Nanobody design against a Pseudomonas antitoxin domain protein

A tryptophan on a helix was the most distinctive residue of this site, lying among leucine, phenylalanine, methionine and isoleucine side chains. The target was an antitoxin Xre/MbcA/ParS-like toxin-binding domain-containing protein from an unclassified Pseudomonas, possibly a single domain of it, and the binder was a 125-residue nanobody. All structures and binding outcomes here were predicted by computer, not measured.

Target sequence: MRQLEDTRKPKVLPAETFWREMAFYESGPGLWKAIHVGLSAVFFFRMATLLGLREGALAEMLSIKLSMRRRWSKSGQMSRTESDLLYRIAEVFRDSLSLFEGDVSSAIMWLRTPATALNQIQPAALLTTHVGINLVKAHIGRIEHGVVG

Starting nanobody: DVQLVESGGGSVQAGGSLRLSCAASGKTLRGYSYGWFRQAPGKEREGVAAGRGVDGNTYYADSVKGRFTVSLDNAENTVYLQMNSLKPEDTALYYCAAGGFMPGNLLAPEQYDYWGQGTQVTVSS

Here is the predicted structure of the unmutated complex.
């Protein structure tokens, strides 16, 4: 038996390439302007694609209702507030990829698994507010720097 | 790819203790699930003890609970299995394994991508 010769590997998206693959700003005044104008549904579609998820699965993970996604498609863009939050959610996805050295399936699975450090709440469930996003980012930071728990 | 090398096996009398080590190279195990598995002659490989680096949760087969402890040393990138109160039925070839993040019980060998070559543990009565 030669399990070590199995060449099937998880999809890999290194965190340092995330914004390049999103074809989107990582920082600077261009980012501020893009958020102010509003993100398009293309941002959401591209993020889902990079994470290996159907748009519906990503929406379910983030508690984004179908009516909201239909509004984005009809209007052509998200509100400023929606755009600001979704960009920060994308930052969490990037940070979780760094945690798992780019292993996309591991990062997604971790985000959907209740965490003891977060009172048995899934990290993805906290991404509905900026406070929740801060909690997840801080937790990833503690793991990255050798403090587990 | 991840390379796993086990060590610390040997022969011991019943009631004794051994500590197995699994040194990992190629990638840090911090983001991985890791486990110890064993296979006695003529038997299927079974999960013994496992954990996840990201949350510190550990899982044990009923037959070893209270006697075995699994741990990860991030600085050494090494997984340990402390085996106490050893019994003749613990005699087996012990394997270290690692894989991506896995929710739930980690004692299923088919979920792991990387395996070591094994280290023999023999417990005499």
């Amino acid at each position: 038996m030669r399990q070590l010769e199995d060449t099937r590997k998880p999809k890999v998206l290194p965190a340092e390439t995330f914004w390049r693959e999103m074809a989107f700003y990582e920082s600077g005044p261009g980012l501020w302007k893009a958020i102010h104008v509003g993100l398009s549904a293309v941002f959401f579609f591209r993020m889902a694609t990079l994470l290996g998820l159907r748009e519906g699965a990503l929406a379910e993970m983030l508690s984004i209702k179908l009516s909201m996604r239909r509004r984005w498609s009809k209007s052509g863009q998200m509100s400023r507030t929606e755009s600001d939050l979704l960009y920060r959610i994308a930052e969490v996805f990037r940070d979780s990829l760094s945690l798992f050295e780019g292993d996309v399936s591991s990062a997604i699975m971790w985000l959907r698994t209740p965490a003891t450090a977060l009172n048995q709440i899934q990290p993805a469930a906290l991404l509905t507010t900026h406070v929740g996003i801060n909690l997840v980012k801080a937790h990833i930071g503690r793991i990255e720097h050798g403090v587990v728990g | 790819d991840v390379q796993l090398v086990e060590s610390g096996g040997g022969s011991v009398q019943a009631g004794g203790s051994l500590r197995l080590s699994c040194a990992a190279s190629g990638k840090t195990l911090r983001g991985y699930s890791y486990g110890w598995f064993r296979q006695a002659p003529g038997k299927e490989r079974e999960g013994v003890a496992a954990g996840r680096g990201v949350d510190g949760n550990t899982y044990y087969a009923d037959s070893v609970k209270g006697r075995f402890t699994v741990s990860l040393d991030n600085a050494e990138n090494t997984v340990y299995l402390q085996m106490n109160s050893l019994k003749p039925e613990d005699t087996a070839l012990y394997y270290c394994a690692a894989g991506g993040f896995m929710p739930g019980n980690l004692l299923a060998p088919e979920q792991y991508d990387y395996w070591g070559q094994g280290t023999q543990v023999t417990v005499s009565s």

Numbering ran sequentially along each chain, without an antibody scheme. At the start, that tryptophan, target W110, met binder V54 in CDR2 and binder F101 in CDR3. Binder R30 lay against target I143, binder P103 touched target M109, and binder D1 formed a salt bridge with target K9.

Round 1 made the binder substitutions V54F and P103M, and in their presence predicted binding was diminished. The valine had nestled against target L99, F100, W110 and I143, and the CDR3 proline against target M109. The variant could not be placed reliably. A phenyl ring may have crowded the patch, or losing proline may have loosened its loop.

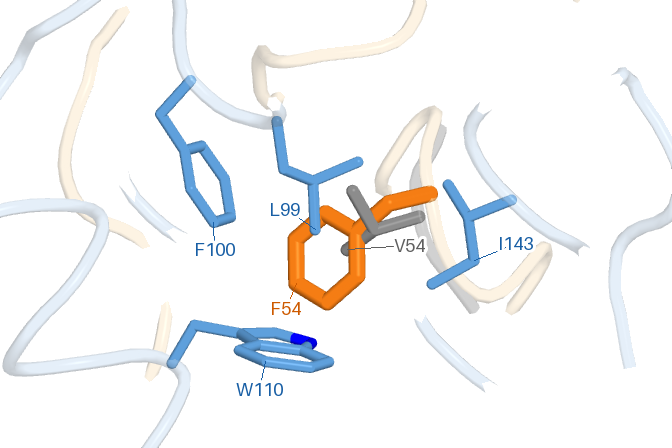
Binder V54F, laid onto the earlier pose, with the old side chain gray, the new one orange and target L99, F100, W110 and I143 blue. Here and below, any dashes link polar atoms that lie close in one sampled model; the text counts only contacts that most of the models share.

Once G31T and G53D were made in round 2, the binder was predicted to grip more loosely than the running best, still the starting design. Binder G31 in CDR1 had only grazed target L99 and F100, and binder G53 in CDR2 had no lasting partner. No dependable pose emerged, and such sparse contacts did not explain the loss.

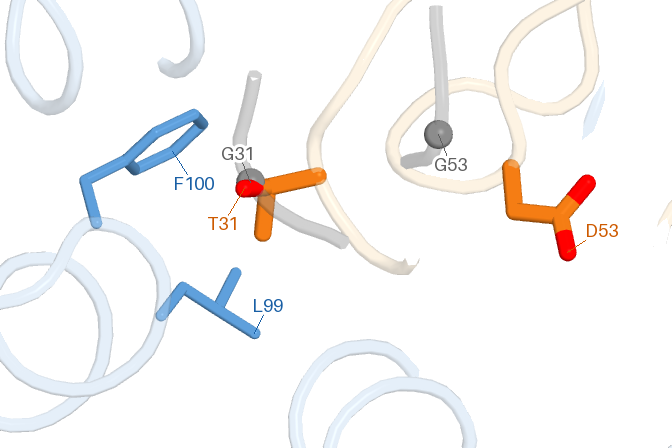
Binder G31T and G53D, with target L99 and F100.

Round 3 tried G53N alone, and the computed verdict was an impaired binder. There had been no steady contact to lose, yet the binding pose became uncertain. Glycine fits tight spaces and allows backbone angles that other residues resist, so CDR2 may have needed it for shape.

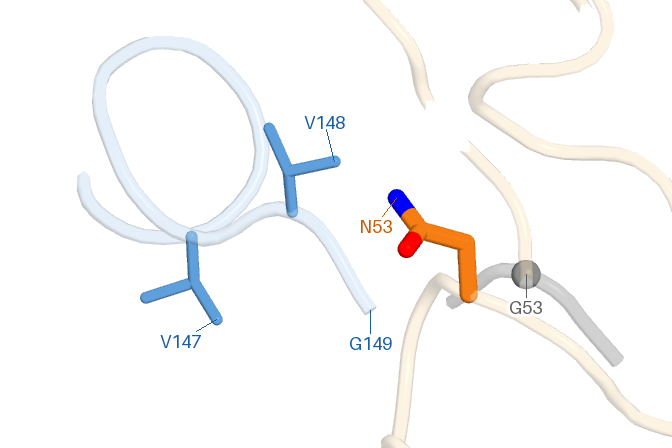
Binder G53N, with target V147, V148 and G149.

For round 4's G31F, F101Y and D113N, the modelled interface bound worse. Binder F101 had rested against target F100, S106, M109, W110 and T113, with a backbone hydrogen bond to that serine. Binder G31 and D113 had been marginal, the latter just brushing target L4. A tyrosine hydroxyl might be costly in a largely nonpolar patch, but the variant had no clear pose and its substitutions could not be separated.

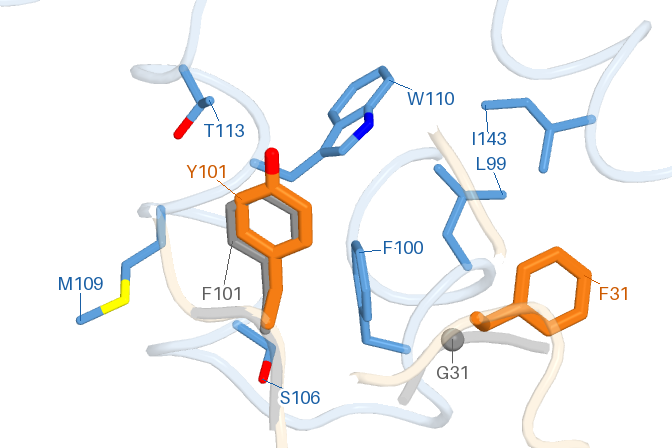
Binder F101Y and G31F, with target L99, F100, S106, M109, W110, T113 and I143.

For F101I in round 5, binding was expected to be weaker than the running best's. The ring's packing around target M109 and W110 gave way to no trustworthy arrangement. Isoleucine is also hydrophobic, so the loss suggested that phenylalanine's reach and flat face mattered.

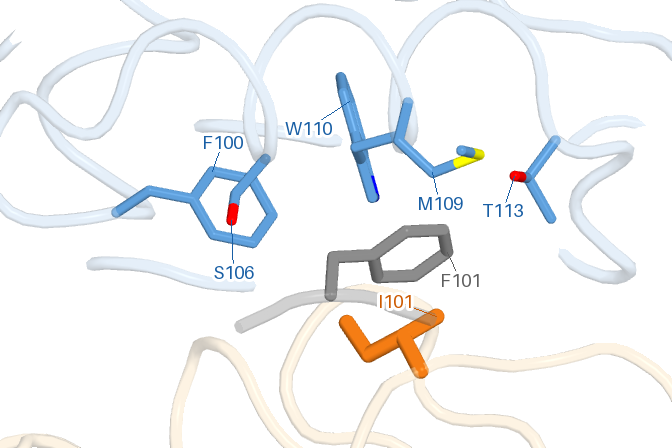
Binder F101I, with target F100, S106, M109, W110 and T113.

Round 6 introduced G100R in CDR3, and the predicted change in binding was an increase. The glycine had scarcely reached target D103 and S106. Arginine formed a salt bridge with target D103, hydrogen-bonded to target S105 and lay against target P10. The pose shifted, so that binder R30 gained a hydrogen bond to the backbone of target S98 while binder F101 lost its bond to target S106. A long, positive side chain apparently suited this acidic, polar edge, and G100R was carried forward.

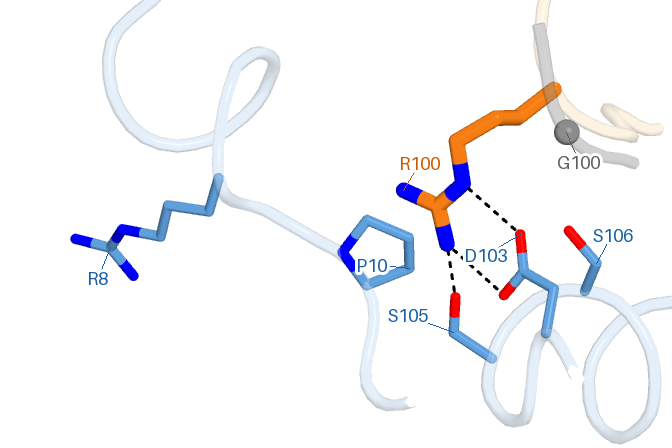
Binder G100R, with target R8, P10, D103, S105 and S106.

With T28N, G53V and R100A present in round 7, predicted binding was greatly diminished. Binder T28 had hydrogen-bonded to target E101, and binder G53 had skimmed target V148. The variant found no convincing pose. Alanine could not supply the salt bridge to target D103, and replacing binder G53 had already been unfavorable alone, so several losses may have combined.

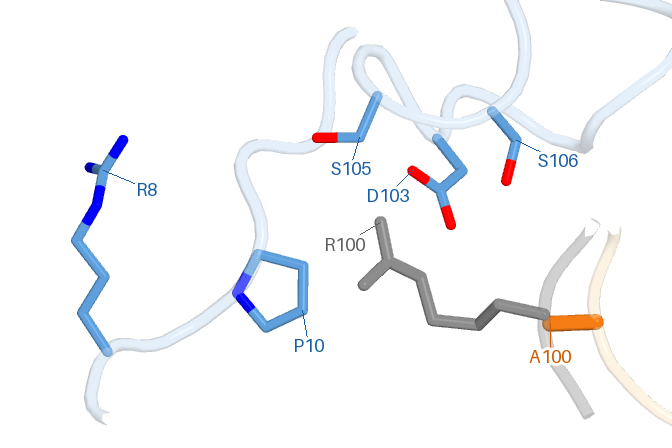
Binder R100A, with target R8, P10, D103, S105 and S106.

Once K27H and T28Y were made in round 8, the binder was predicted to hold the target more tightly than the running best. Both CDR1 positions faced target E101. Lysine had hardly met this glutamate, whereas histidine packed against it and hydrogen-bonded to it. Tyrosine replaced threonine's hydrogen bond with a backbone one and added packing. Closer contact around the glutamate plausibly outweighed the loss of binder F101's packing with target S106. Both substitutions were kept, their separate shares unknown.

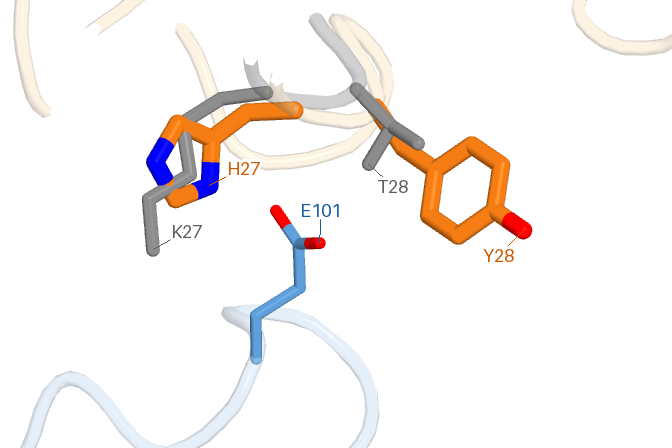
Binder T28Y and K27H, with target E101.

Round 9 combined Y28T, R100F and F101L, and the computed verdict was a severely impaired binder. Its placement was unresolved. The tyrosine had lain against target E101, the arginine had paired with target D103, and the original phenylalanine had covered target F100, M109, W110 and T113. Losing charge and aromatic packing together probably weakened several parts of the interface.

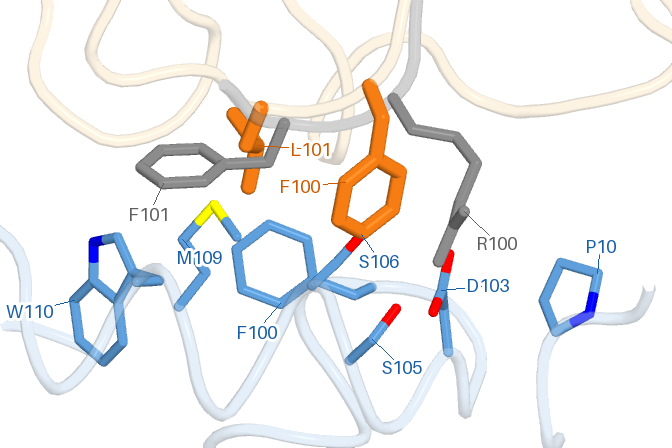
Binder R100F and F101L, laid onto the earlier pose, with target P10, F100, D103, S105, S106, M109 and W110.

For round 10's R30W, V54Y and F101W, the modelled interface bound far worse. Binder R30 had bonded to the backbone of target S98 and leaned on target I143 and E144, while binder V54 and F101 had shared target F100 and W110. No reliable pose remained. The large aromatic replacements may have overfilled a closely fitted surface.

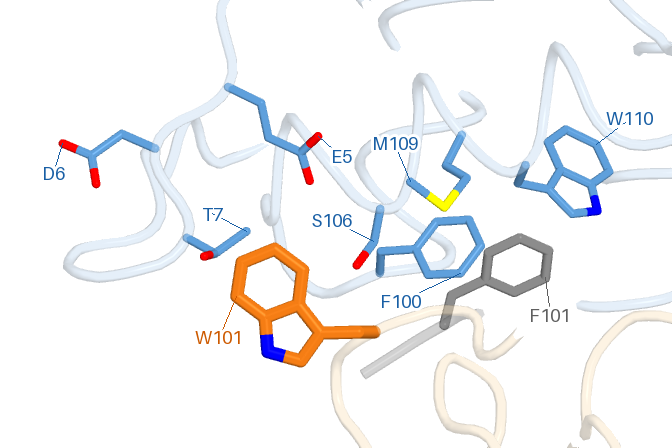
Binder F101W, laid onto the earlier pose, with target E5, D6, T7, F100, S106, M109 and W110.

For Y28R, R30L and G56S in round 11, binding was expected to be stronger than the running best's. Binder R28 retained the packing and backbone hydrogen bond with target E101, added a salt bridge to target E144, and took over binder R30's bond to the backbone of target S98. Binder L30 kept only the contact with target I143, a natural partner for leucine. Binder position 56 had no steady contact before or after. The new charge pair was a plausible source of the gain, and all three substitutions were carried forward.

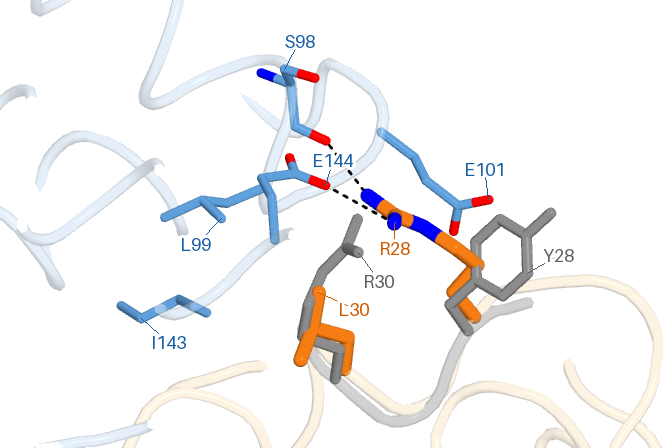
Binder R30L and Y28R, with target S98, L99, E101, I143 and E144.

In the presence of V54L in round 12, predicted binding fell sharply. Leucine touched target F100, W110 and I143 just as valine had, so the contacts did not explain the drop. Compact, beta-branched valine may simply have fitted better, which would agree with the earlier losses in variants carrying phenylalanine or tyrosine here.

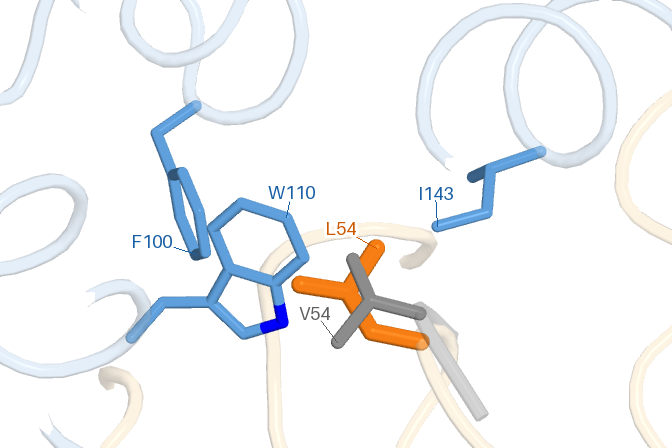
Binder V54L, with target F100, W110 and I143.

Once round 13 made H27Y, Y32F and R100K, the predicted grip was looser than the running best's. Binder Y27 only brushed target E101, giving up histidine's hydrogen bond and packing, and binder F32 lost tyrosine's faint touch on the same glutamate. Lysine preserved the salt bridge to target D103 but not the contacts with target P10 and S105. Losses in either CDR1 or CDR3 could have been responsible.

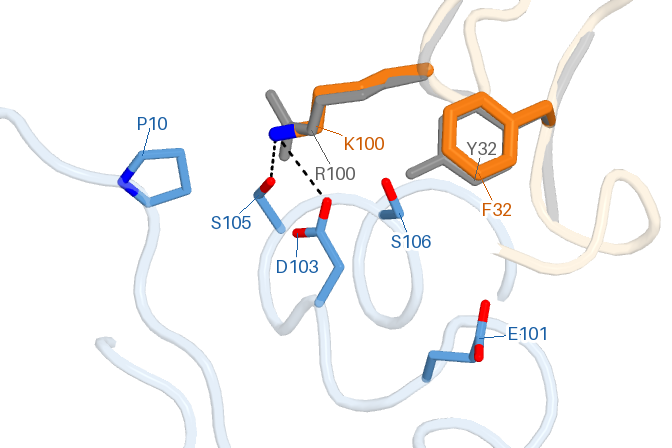
Binder R100K and Y32F, with target P10, E101, D103, S105 and S106.

Round 14 paired D55F with R100K, and the computed verdict was a greatly impaired binder. Binder D55 in CDR2 had no regular partner, whereas phenylalanine reached target W110 and T113. Meanwhile binder F101 lost target T113, perhaps through competition between the rings. Lysine again kept only the salt bridge to target D103, suggesting that arginine's broad guanidinium group offered more than charge, although R100K was never tried alone.

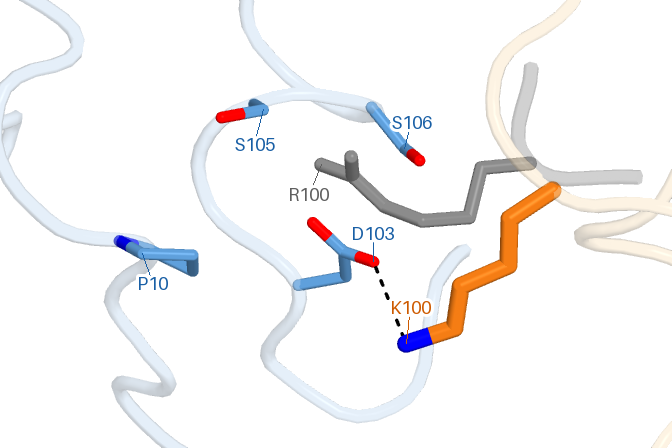
Binder R100K, with target P10, D103, S105 and S106.

For round 15's G31R, D55L and F101H, the modelled interface bound much worse. Binder G31 had lain just within reach of target L99 and F100, and binder D55 had stayed largely clear of the target. The variant could not be positioned with confidence. Polar histidine may have been a poor match for target M109 and W110, and arginine may have lacked room in glycine's place.

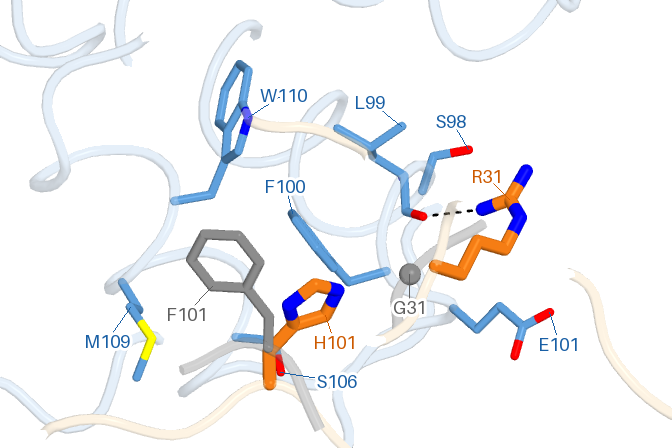
Binder F101H and G31R, with target S98, L99, F100, E101, S106, M109 and W110.

For R28T in round 16, binding was expected to be weaker than the running best's. Threonine held the packing and backbone hydrogen bond with target E101 but lost target S98 and E144, and binder R100 came away from target P10. This single substitution supported the inference that arginine's reach and charge were useful at binder position 28.

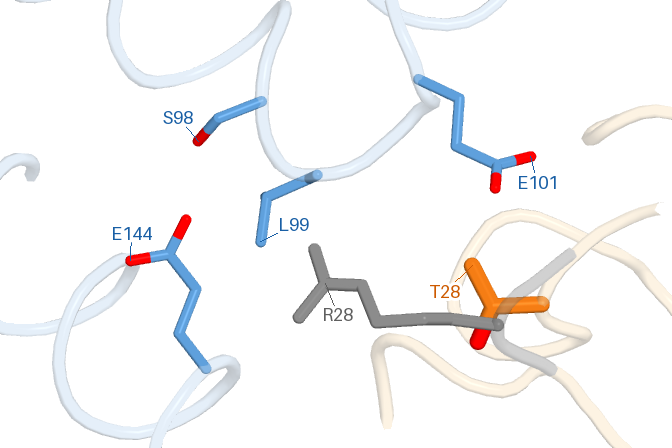
Binder R28T, with target S98, L99, E101 and E144.

Round 17 tried R28Q, and the predicted change in binding was a decrease. Glutamine kept only the backbone hydrogen bond to target E101. Though fairly long and polar, it did not bond to target S98 and had no charge to pair with target E144, which again pointed to a preference for arginine.

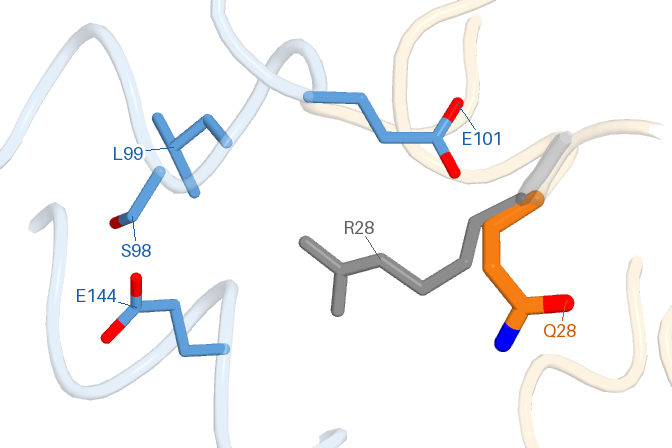
Binder R28Q, with target S98, L99, E101 and E144.

The best design overall came from round 11 and differed from the start by K27H, T28R, R30L, G56S and G100R. It was predicted to bind far better than the starting nanobody, and its interface was modelled with confidence.

Final nanobody: DVQLVESGGGSVQAGGSLRLSCAASGHRLLGYSYGWFRQAPGKEREGVAAGRGVDSNTYYADSVKGRFTVSLDNAENTVYLQMNSLKPEDTALYYCAAGRFMPGNLLAPEQYDYWGQGTQVTVSS

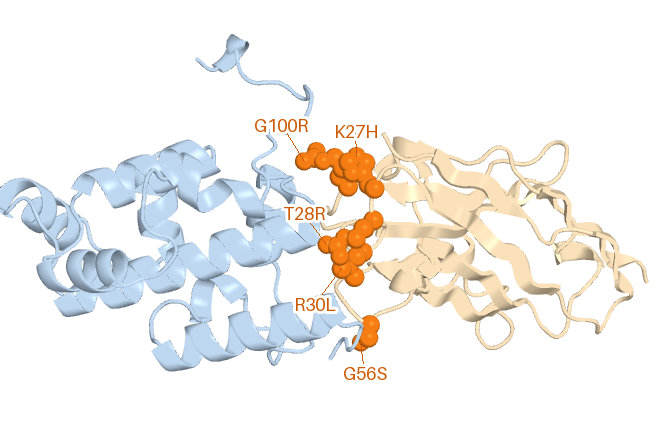
The whole final complex, with the target pale blue, the binder pale orange and side chains that differ from the start as orange spheres.

The predictions favored a closely fitted hydrophobic centre. That meant phenylalanine at binder 101 against target F100, M109, W110 and T113, and valine at binder 54 against target F100, W110 and I143. Binder L30 on target I143, binder P103 on target M109 and a hydrogen bond from binder N57 to target T116 accompanied them, though none of these was tested alone. At the acidic edges, the predictions favored arginine at binder 100 for target D103, S105 and P10, and arginine at binder 28 for target E144, S98 and E101. Histidine at binder 27 also appeared to suit target E101, on evidence from combined substitutions only.

The predictions disfavored enlarging binder V54, replacing binder F101 or G53, and exchanging either of those arginines for a shorter or uncharged side chain. Substitutions at binder G31 and D55 appeared only in losing combinations, so the case against them was less certain.